# A minibinder interface on a putative glycosyl transferase domain

The binder covers a surface of helices and short strands on a putative glycosyl transferase domain protein from Chroococcales. It is an 86-residue minibinder with three helices. All structures and binding effects described here are model predictions, not experimental findings.

Target sequence: MPSKIQVLLASGRAIIASVPAAGTAARAIERSGGGLVVNPEDPEALATAILKLYKNPDLANILGEKGRQYAEENYAFEKTLDQYEKLFSQVIS

Starting binder sequence: DEDEDEDEEDFEEFLLEIIKQQIAIVANPHQLKAYAKNLEKLAKILKPALEESDENDEFEDVAISEKVIKKILKLAKKILKIAEKQ

In silico complex, binder last:
Amino acid sequence: MPSKIQVLLASGRAIIASVPAAGTAARAIERSGGGLVVNPEDPEALATAILKLYKNPDLANILGEKGRQYAEENYAFEKTLDQYEKLFSQVIS
Amino acid sequence: DEDEDEDEEDFEEFLLEIIKQQIAIVANPHQLKAYAKNLEKLAKILKPALEESDENDEFEDVAISEKVIKKILKLAKKILKIAEKQ
């Protein structure tokens, strides 16, 4: 099964991940160029990253496209996008 | 004034997507609780940054209102419920 980070890269949306810098998710984001990594217990860094991408939609699009390109070249992702949408429904509804 | 409403909806949608990403990455209840606390602190950080936006251009273009702050807190509460179910 593809990992959760592989699914997120395949989504084509820029990632902001609150994860340890030495972790596998951080490495995948850095390898792909598909997002930004922030310290898991640093809300100021989280706020800065969110606003950076929101204020810079061209940057967000470039990061998302890099992530999607990387995923298409390296992973299979179609089934996992459906699982991602199900997780989202649990949080919002 | 409807353009301003679209800006708030755009930010809310962007924020929801970021939260959705994090939940997908960290399925651990402990990490979900920590993230919910970060969202509560995020709300406190964003409000003062708006009030000082003249010197902090990073926040100047974002329409952050009491409505957005309340939505952030509501989402943090939902995340805590999910973490409790684990």
């Amino acid at each position: 099964m593809p990992s959760k980070i592989q699914v997120l890269l395949a989504s084509g949306r820029a990632i902001i991940a609150s994860v340890p810098a030495a972790g596998t998710a951080a490495r995948a984001i850095e390898r792909s160029g598909g997002g930004l990594v922030v310290n898991p217990e640093d809300p100021e860094a989280l706020a800065t990253a969110i606003l950076k991408l929101y204020k810079n939609p061209d940057l967000a699009n470039i990061l998302g496209e890099k992530g999607r390109q990387y995923a298409e070249e390296n992973y299979a992702f179609e089934k996992t996008l459906d699982q991602y949408e199900k997780l989202f429904s649990q949080v919002i509804s | 004034d409807e353009d301003e409403d679209e800006d708030e909806e755009d930010f809310e949608e962007f924020l929801l997507e970021i939260i959705k990403q994090q939940i997908a990455i960290v399925a651990n209840p402990h990490q979900l609780k920590a993230y919910a606390k970060n969202l509560e602190k995020l709300a406190k950080i964003l409000k003062p940054a708006l009030e000082e936006s003249d010197e902090n251009d990073e926040f100047e273009d974002v329409a952050i209102s009491e409505k957005v702050i309340k939505k952030i807190l509501k989402l943090a509460k939902k995340i805590l419920k999910i973490a409790e179910k684990q």

Mutations always refer to the binder, and each mutant is built on the running best and compared with it.

## The Arg13 edge and the central helix

Swap in Glu17Thr and the design is predicted to bind more strongly. Glu17, in helix 1, forms a salt bridge with target Arg13 and a hydrogen bond with target Tyr84, whereas threonine only hydrogen-bonds to Arg13. Binder Gln21 gains packing on target Ile15, but the contacts do not clearly explain the gain. Thr17 is carried forward.

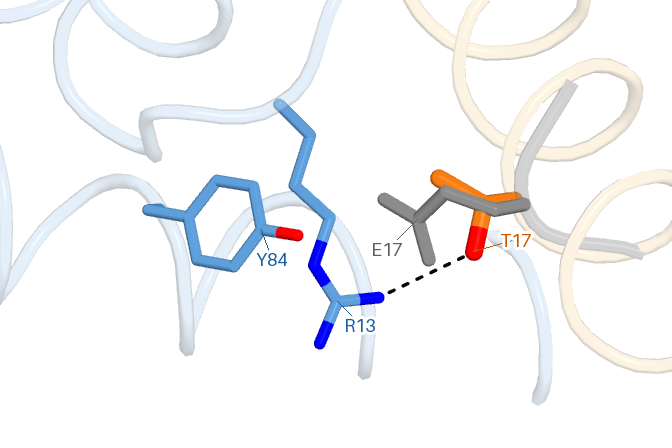
Glu17Thr beside target Arg13 and Tyr84, with the old side chain gray, the new one orange and target residues blue. In every panel, a dashed line is a polar contact in that particular model; the text goes by what most predictions agree on, which may be fewer bonds.

Under Asp10Arg/Leu42Val, the modelled interaction is favoured, and both mutations are kept. Position 10 only grazes target Tyr54 either way. In helix 2, Leu42 rests on target Ala47, while valine also reaches target Leu46. The shorter side chain may let the helices sit closer, though its contribution is not isolated.

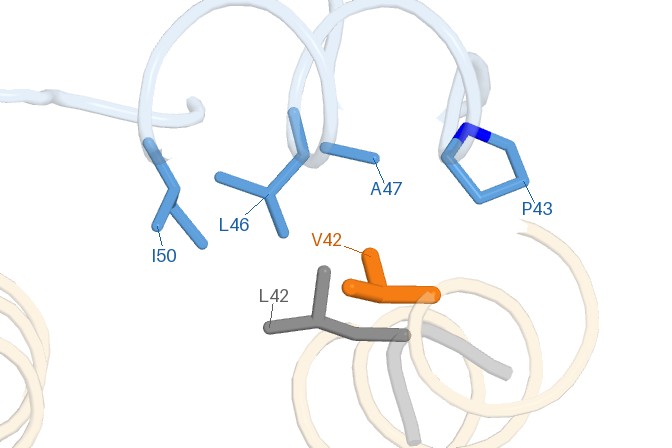
Leu42Val with target Pro43, Leu46, Ala47 and Ile50.

The affinity of Arg10Ala/Thr17Ser/Phe59Tyr/Ile64Ala is estimated to be lower than that of the running best. Serine loses the hydrogen bond to target Arg13, and neither alanine makes steady contact. In the binder's long loop, Tyr59 and Val62 come away from target Leu51. These losses plausibly add up, and the mutant is discarded.

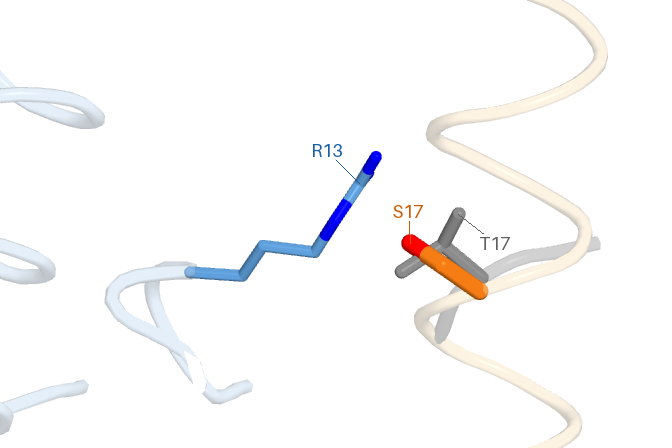
Thr17Ser beside target Arg13.

With Phe11Leu/Asn38Gln/Lys44Glu/Leu46Phe, predicted binding improves, giving a new running best. Asn38 in helix 2 hydrogen-bonds to the target's Pro40 backbone; the longer glutamine instead bonds to target Ser18 and the backbone of Asn39 and Asp42, while packing on Pro40, Pro43 and Leu46. Binder Phe46 adds target Ala47 to an existing Leu51 contact. Leu11 keeps target Tyr54 but gives up Ile50, and binder position 44 stays off the interface. Glutamine's reach is an attractive but unproven explanation.

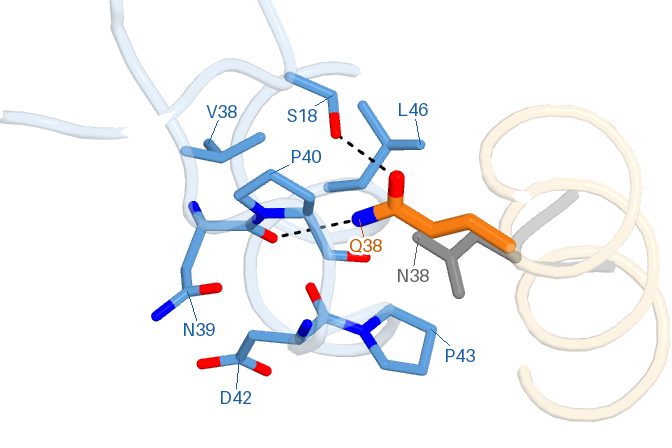
Asn38Gln with target Ser18, Asn39, Pro40, Asp42, Pro43 and Leu46.

## The strand edge and the Tyr54 region

Within the binder, Gln21Tyr/Gln22Leu/Gln38Asn sharply decreases predicted affinity, and the complex can no longer be modelled reliably. In the running best, Gln21 and Gln22 hydrogen-bond to the target backbone at Ala14, Ile16 and Ser18. Amides suit such an exposed strand edge because they both donate and accept hydrogen bonds. Replacing them while shortening Gln38 probably dismantles this network, and the mutant is dropped.

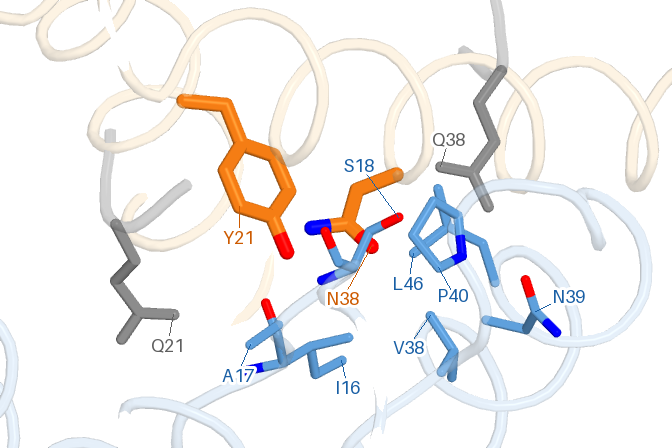
Gln38Asn and Gln21Tyr, laid onto the earlier design's pose, near target Ile16, Ser18, Asn39 and Pro40.

The computed effect of Ala63Pro on binding is an improvement. Alanine at this loop position has no steady partner, whereas proline packs on target Tyr54. Proline rings sit well against aromatic side chains, and this one may also stiffen the loop, where Glu58 gains a backbone hydrogen bond to target Lys55. Pro63 is retained.

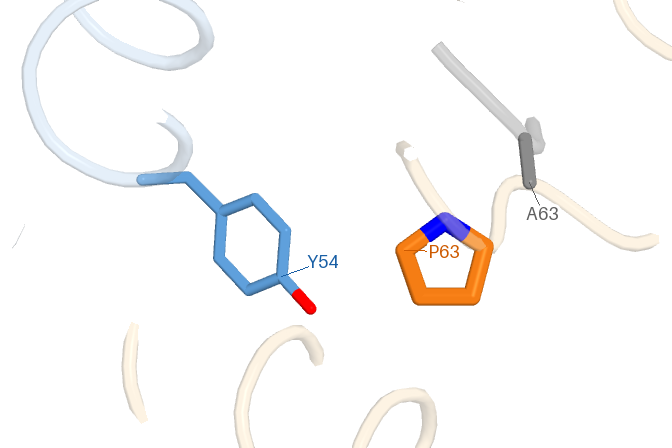
Ala63Pro beside target Tyr54.

Introduce Asp7Val/Asp57Glu and the binder is expected to end up weaker. Val7 preserves the backbone hydrogen bond to target Tyr54 and adds packing there. However, position 57 loses its light touch on target Lys55, and binder Glu58 loses its bond to that residue. The looser loop may outweigh the added packing; neither mutation is kept.

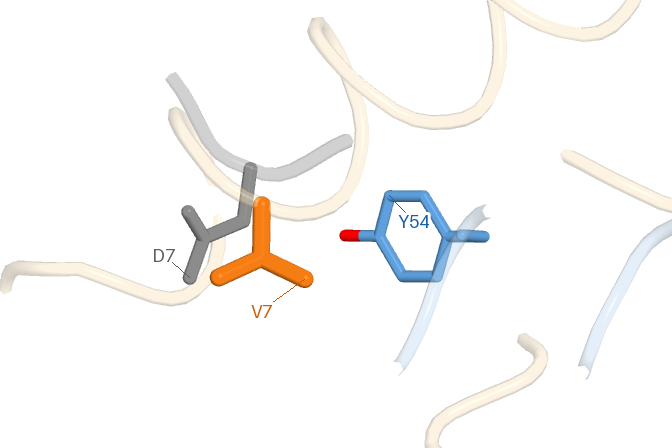
Asp7Val beside target Tyr54.

Under Val42Phe, the predicted interaction is strongly disfavoured. Valine fits against target Pro43, Leu46 and Ala47, while phenylalanine contacts Ala47 and Ile50. Binder Gln38 also loses its hold on target Asn39 and Pro40, suggesting that the ring displaces helix 2. Val42 stays.

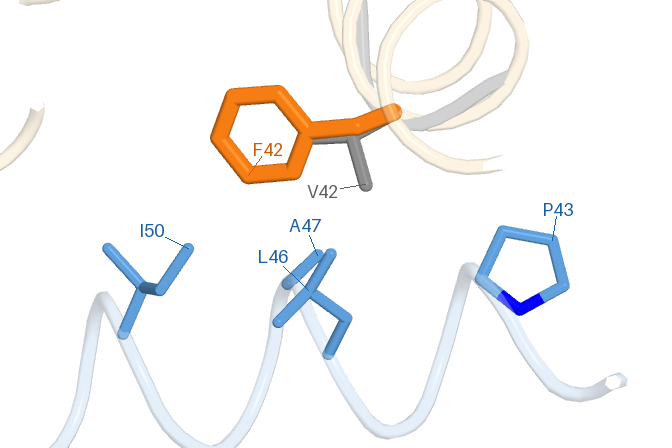
Val42Phe with target Pro43, Leu46, Ala47 and Ile50.

The affinity of Thr17Glu/Glu51Asp/Glu52Gly is estimated to be close to that of the running best, which stands. Glutamate restores the salt bridge to target Arg13 and the hydrogen bond to Tyr84, while binder loop positions 51 and 52 remain out of contact. Threonine's earlier advantage may therefore depend on the surrounding sequence.

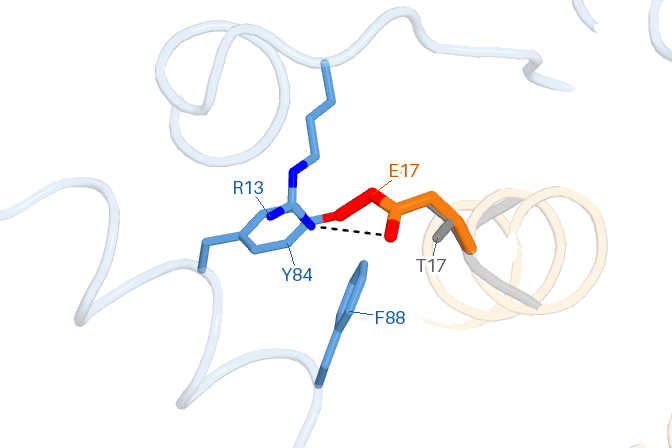
Thr17Glu with target Arg13, Tyr84 and Phe88.

## The target's C-terminus and the strand

For Lys20Arg/Gln22Asn/Val26Leu, computed binding improves, and all three are carried forward. Lys20 has no steady contact at this stage, but arginine lies on target Phe88 and hydrogen-bonds to the backbone of Ile92 and Ser93, as suits its flat, donor-rich tip. Gln22 bonds to the target's Ser18 backbone, and asparagine adds that of Ile16. Leu26 merely brushes target Ser18 and Val19. The new hydrogen bonds are the likeliest source of the gain.

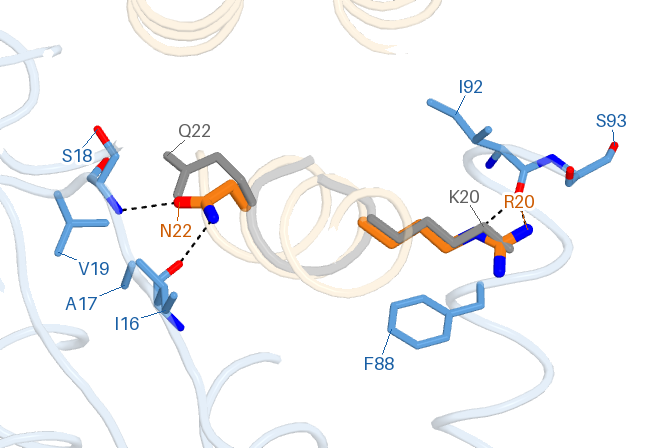
Gln22Asn and Lys20Arg with target Ile16, Ser18, Phe88, Ile92 and Ser93.

The Gln21Trp/Val62Trp change greatly decreases the binder's predicted affinity and is rejected. Trp21 still packs on target Leu8 and Ile15 and reaches Arg13, but forfeits the backbone bonds to Ala14 and Ile16. Trp62 keeps target Leu51 and Tyr54 but loses Lys55. As with tyrosine earlier, an aromatic ring seems a poor substitute for the Gln21 amide, although neither is tested alone.

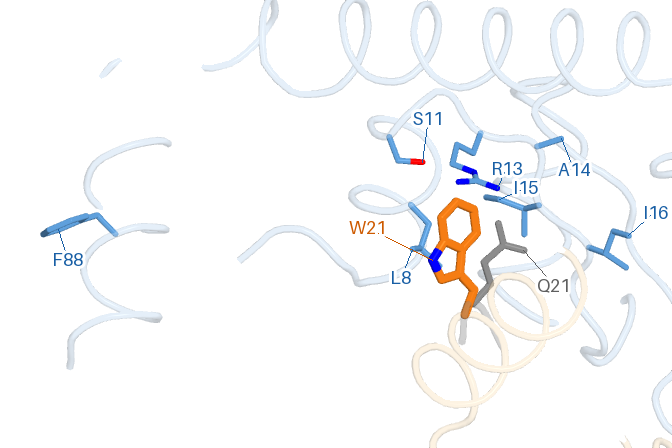
Gln21Trp with target Leu8, Arg13, Ala14, Ile15 and Ile16.

## The hydrophobic face and its margins

The modelled effect of Phe14Met/Ile25Val/Asp57Glu is neutral, so the running best remains. Methionine in helix 1 retains phenylalanine's packing on target Ile50, Leu53 and Tyr54, missing only Ile16, so a flexible hydrophobic chain apparently serves here. Val25 has only glancing contacts where isoleucine packs on target Leu8, and Glu57 gives up a backbone bond to target Lys55.

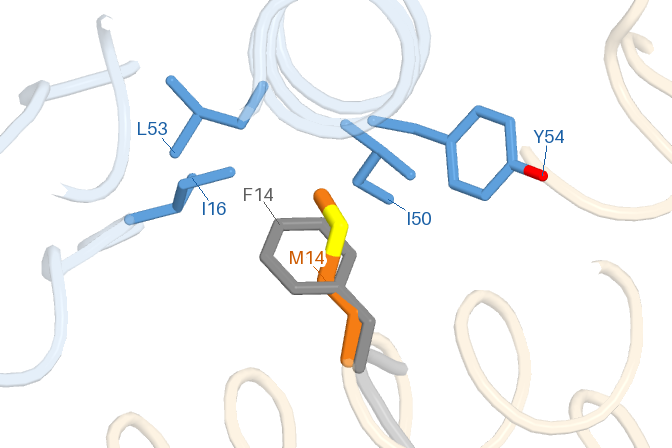
Phe14Met with target Ile16, Ile50, Leu53 and Tyr54.

Swap in Phe14Pro and the prediction is a far weaker binder. Proline leaves the same hydrophobic patch almost empty, only grazing target Tyr54, and binder Asp7 and Arg10 lose their hydrogen bonds to that tyrosine. Lacking a backbone NH, proline probably distorts helix 1 as well. Phe14 stays.

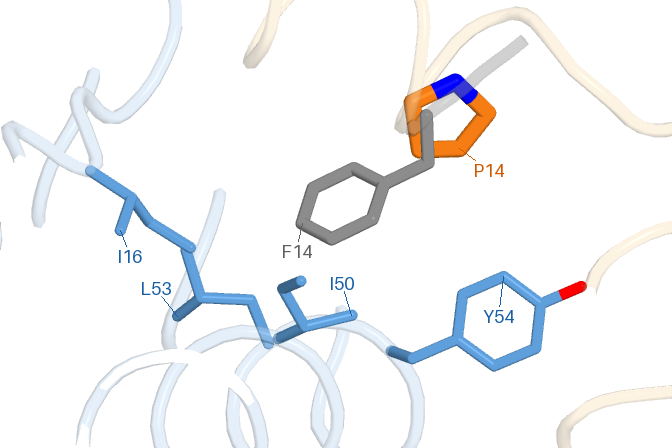
Phe14Pro with target Ile16, Ile50, Leu53 and Tyr54.

Under Glu58Met, the modelled interaction is essentially unaffected, and the mutation is not adopted. This loop residue bonds to target Lys55 through its backbone, which methionine can do equally well. Its added packing on target Leu51 brings no clear benefit.

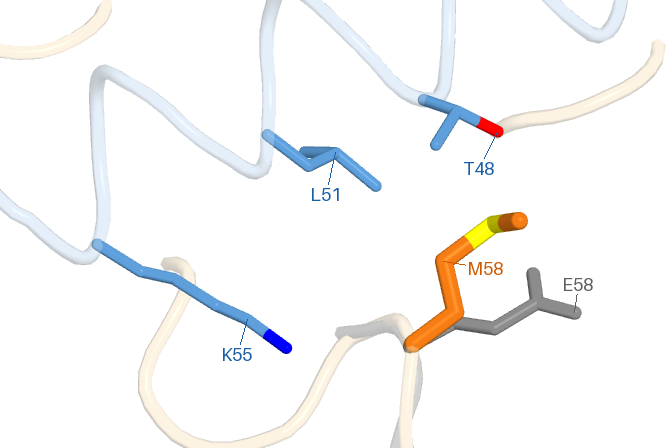
Glu58Met with target Thr48, Leu51 and Lys55.

The affinity of Leu11Ile is estimated to be far below that of the running best, so leucine remains. Both isomers pack on target Tyr54, and the only contact lost is between binder Ile23 and target Ile92. That also disappears harmlessly with Glu58Met, so the contacts do not explain this result.

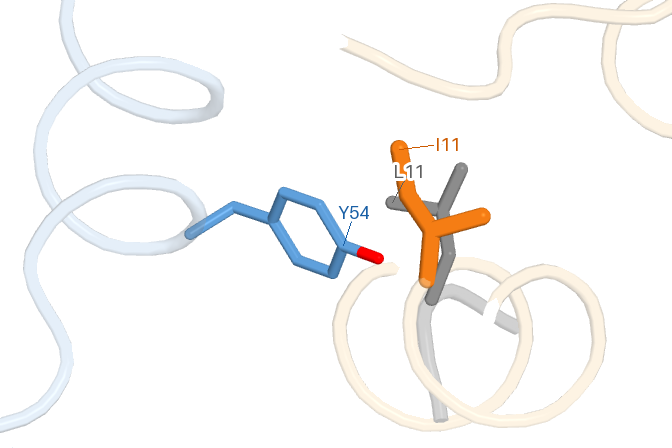
Leu11Ile beside target Tyr54.

With Leu15Ile, predicted binding is about the same, and the running best is unchanged. Leucine in helix 1 packs on target Ile50, while isoleucine hardly reaches it, suggesting that this contact is of secondary importance.

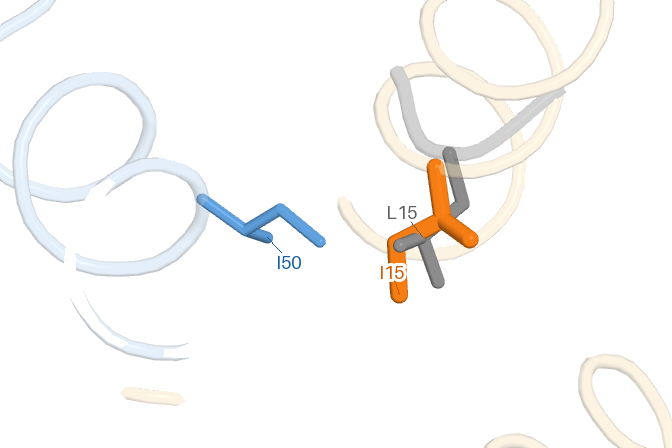
Leu15Ile beside target Ile50.

The Ile23Met/Ile25Val/Phe46Leu/Pro63Glu change decreases computed affinity and is discarded. Met23 preserves packing on target Val91 and Ile92, but Val25 loosens from target Leu8, Leu46 loses target Ala47, and Glu63 leaves target Tyr54. Since proline at 63 helps on its own, its removal probably contributes.

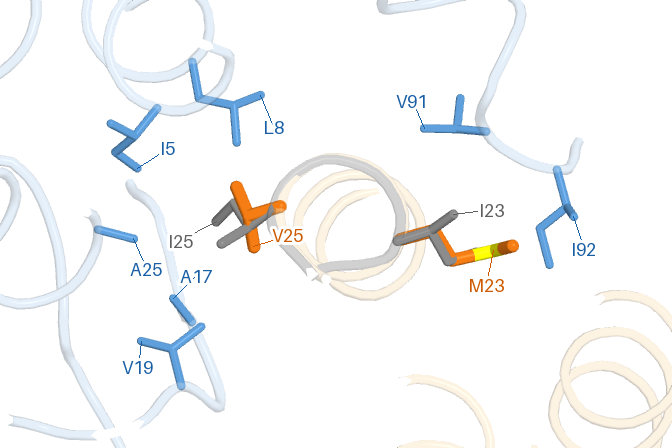
Ile25Val and Ile23Met with target Ile5, Leu8, Val19, Val91 and Ile92.

The predicted effect of Phe14Tyr/Val42Glu/Asp57Arg/Glu58Asp is a large reduction in binding, with no dependable bound arrangement, and the mutant is rejected. It brings a hydroxyl to the patch around target Ile50 and a charge to the nonpolar site at target Ala47, and alters the loop residues that bond to target Lys55. Burying polar groups is a plausible cause, but no single mutation can be blamed.

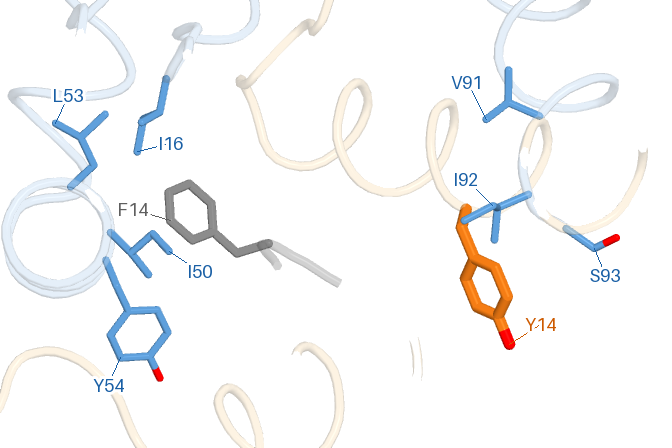
Phe14Tyr, laid onto the earlier design's pose, near target Ile16, Ile50, Leu53 and Tyr54.

## The interface as a whole

The best design overall is the mutant that introduces Lys20Arg/Gln22Asn/Val26Leu. It also carries Asp10Arg, Phe11Leu, Glu17Thr, Asn38Gln, Leu42Val, Lys44Glu, Leu46Phe and Ala63Pro. It is predicted to bind far better than the starting design, and its interface is modelled with confidence.

Final binder sequence: DEDEDEDEERLEEFLLTIIRQNIAILANPHQLKAYAKQLEKVAEIFKPALEESDENDEFEDVPISEKVIKKILKLAKKILKIAEKQ

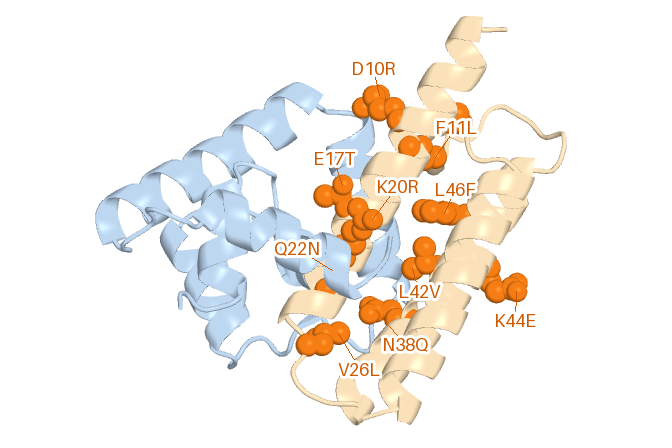
The final complex, with the target pale blue, the binder pale orange and side chains that differ from the start as orange spheres.

The predictions favor a hydrophobic centre bordered by hydrogen bonds to the target's backbone. At the centre, binder position 14 needs a large nonpolar side chain, phenylalanine or possibly methionine, against target Ile50, Leu53 and Tyr54. Binder Leu11 and Pro63 suit target Tyr54, while a compact Val42, with Phe46 nearby, suits the surface around target Ala47.

At the border, the favored designs place the amides of Gln21 and Asn22 along the target strand, Gln38 at the target's Asn39–Asp42 loop and Arg20 at its C-terminus, although these residues are tested only in combination. Binder positions 15 and 58 tolerate the substitutions tried. The clearest things to avoid are proline at 14, isoleucine at 11 and phenylalanine at 42; aromatic rings at 21 and polar groups in the hydrophobic centre also appear unfavourable.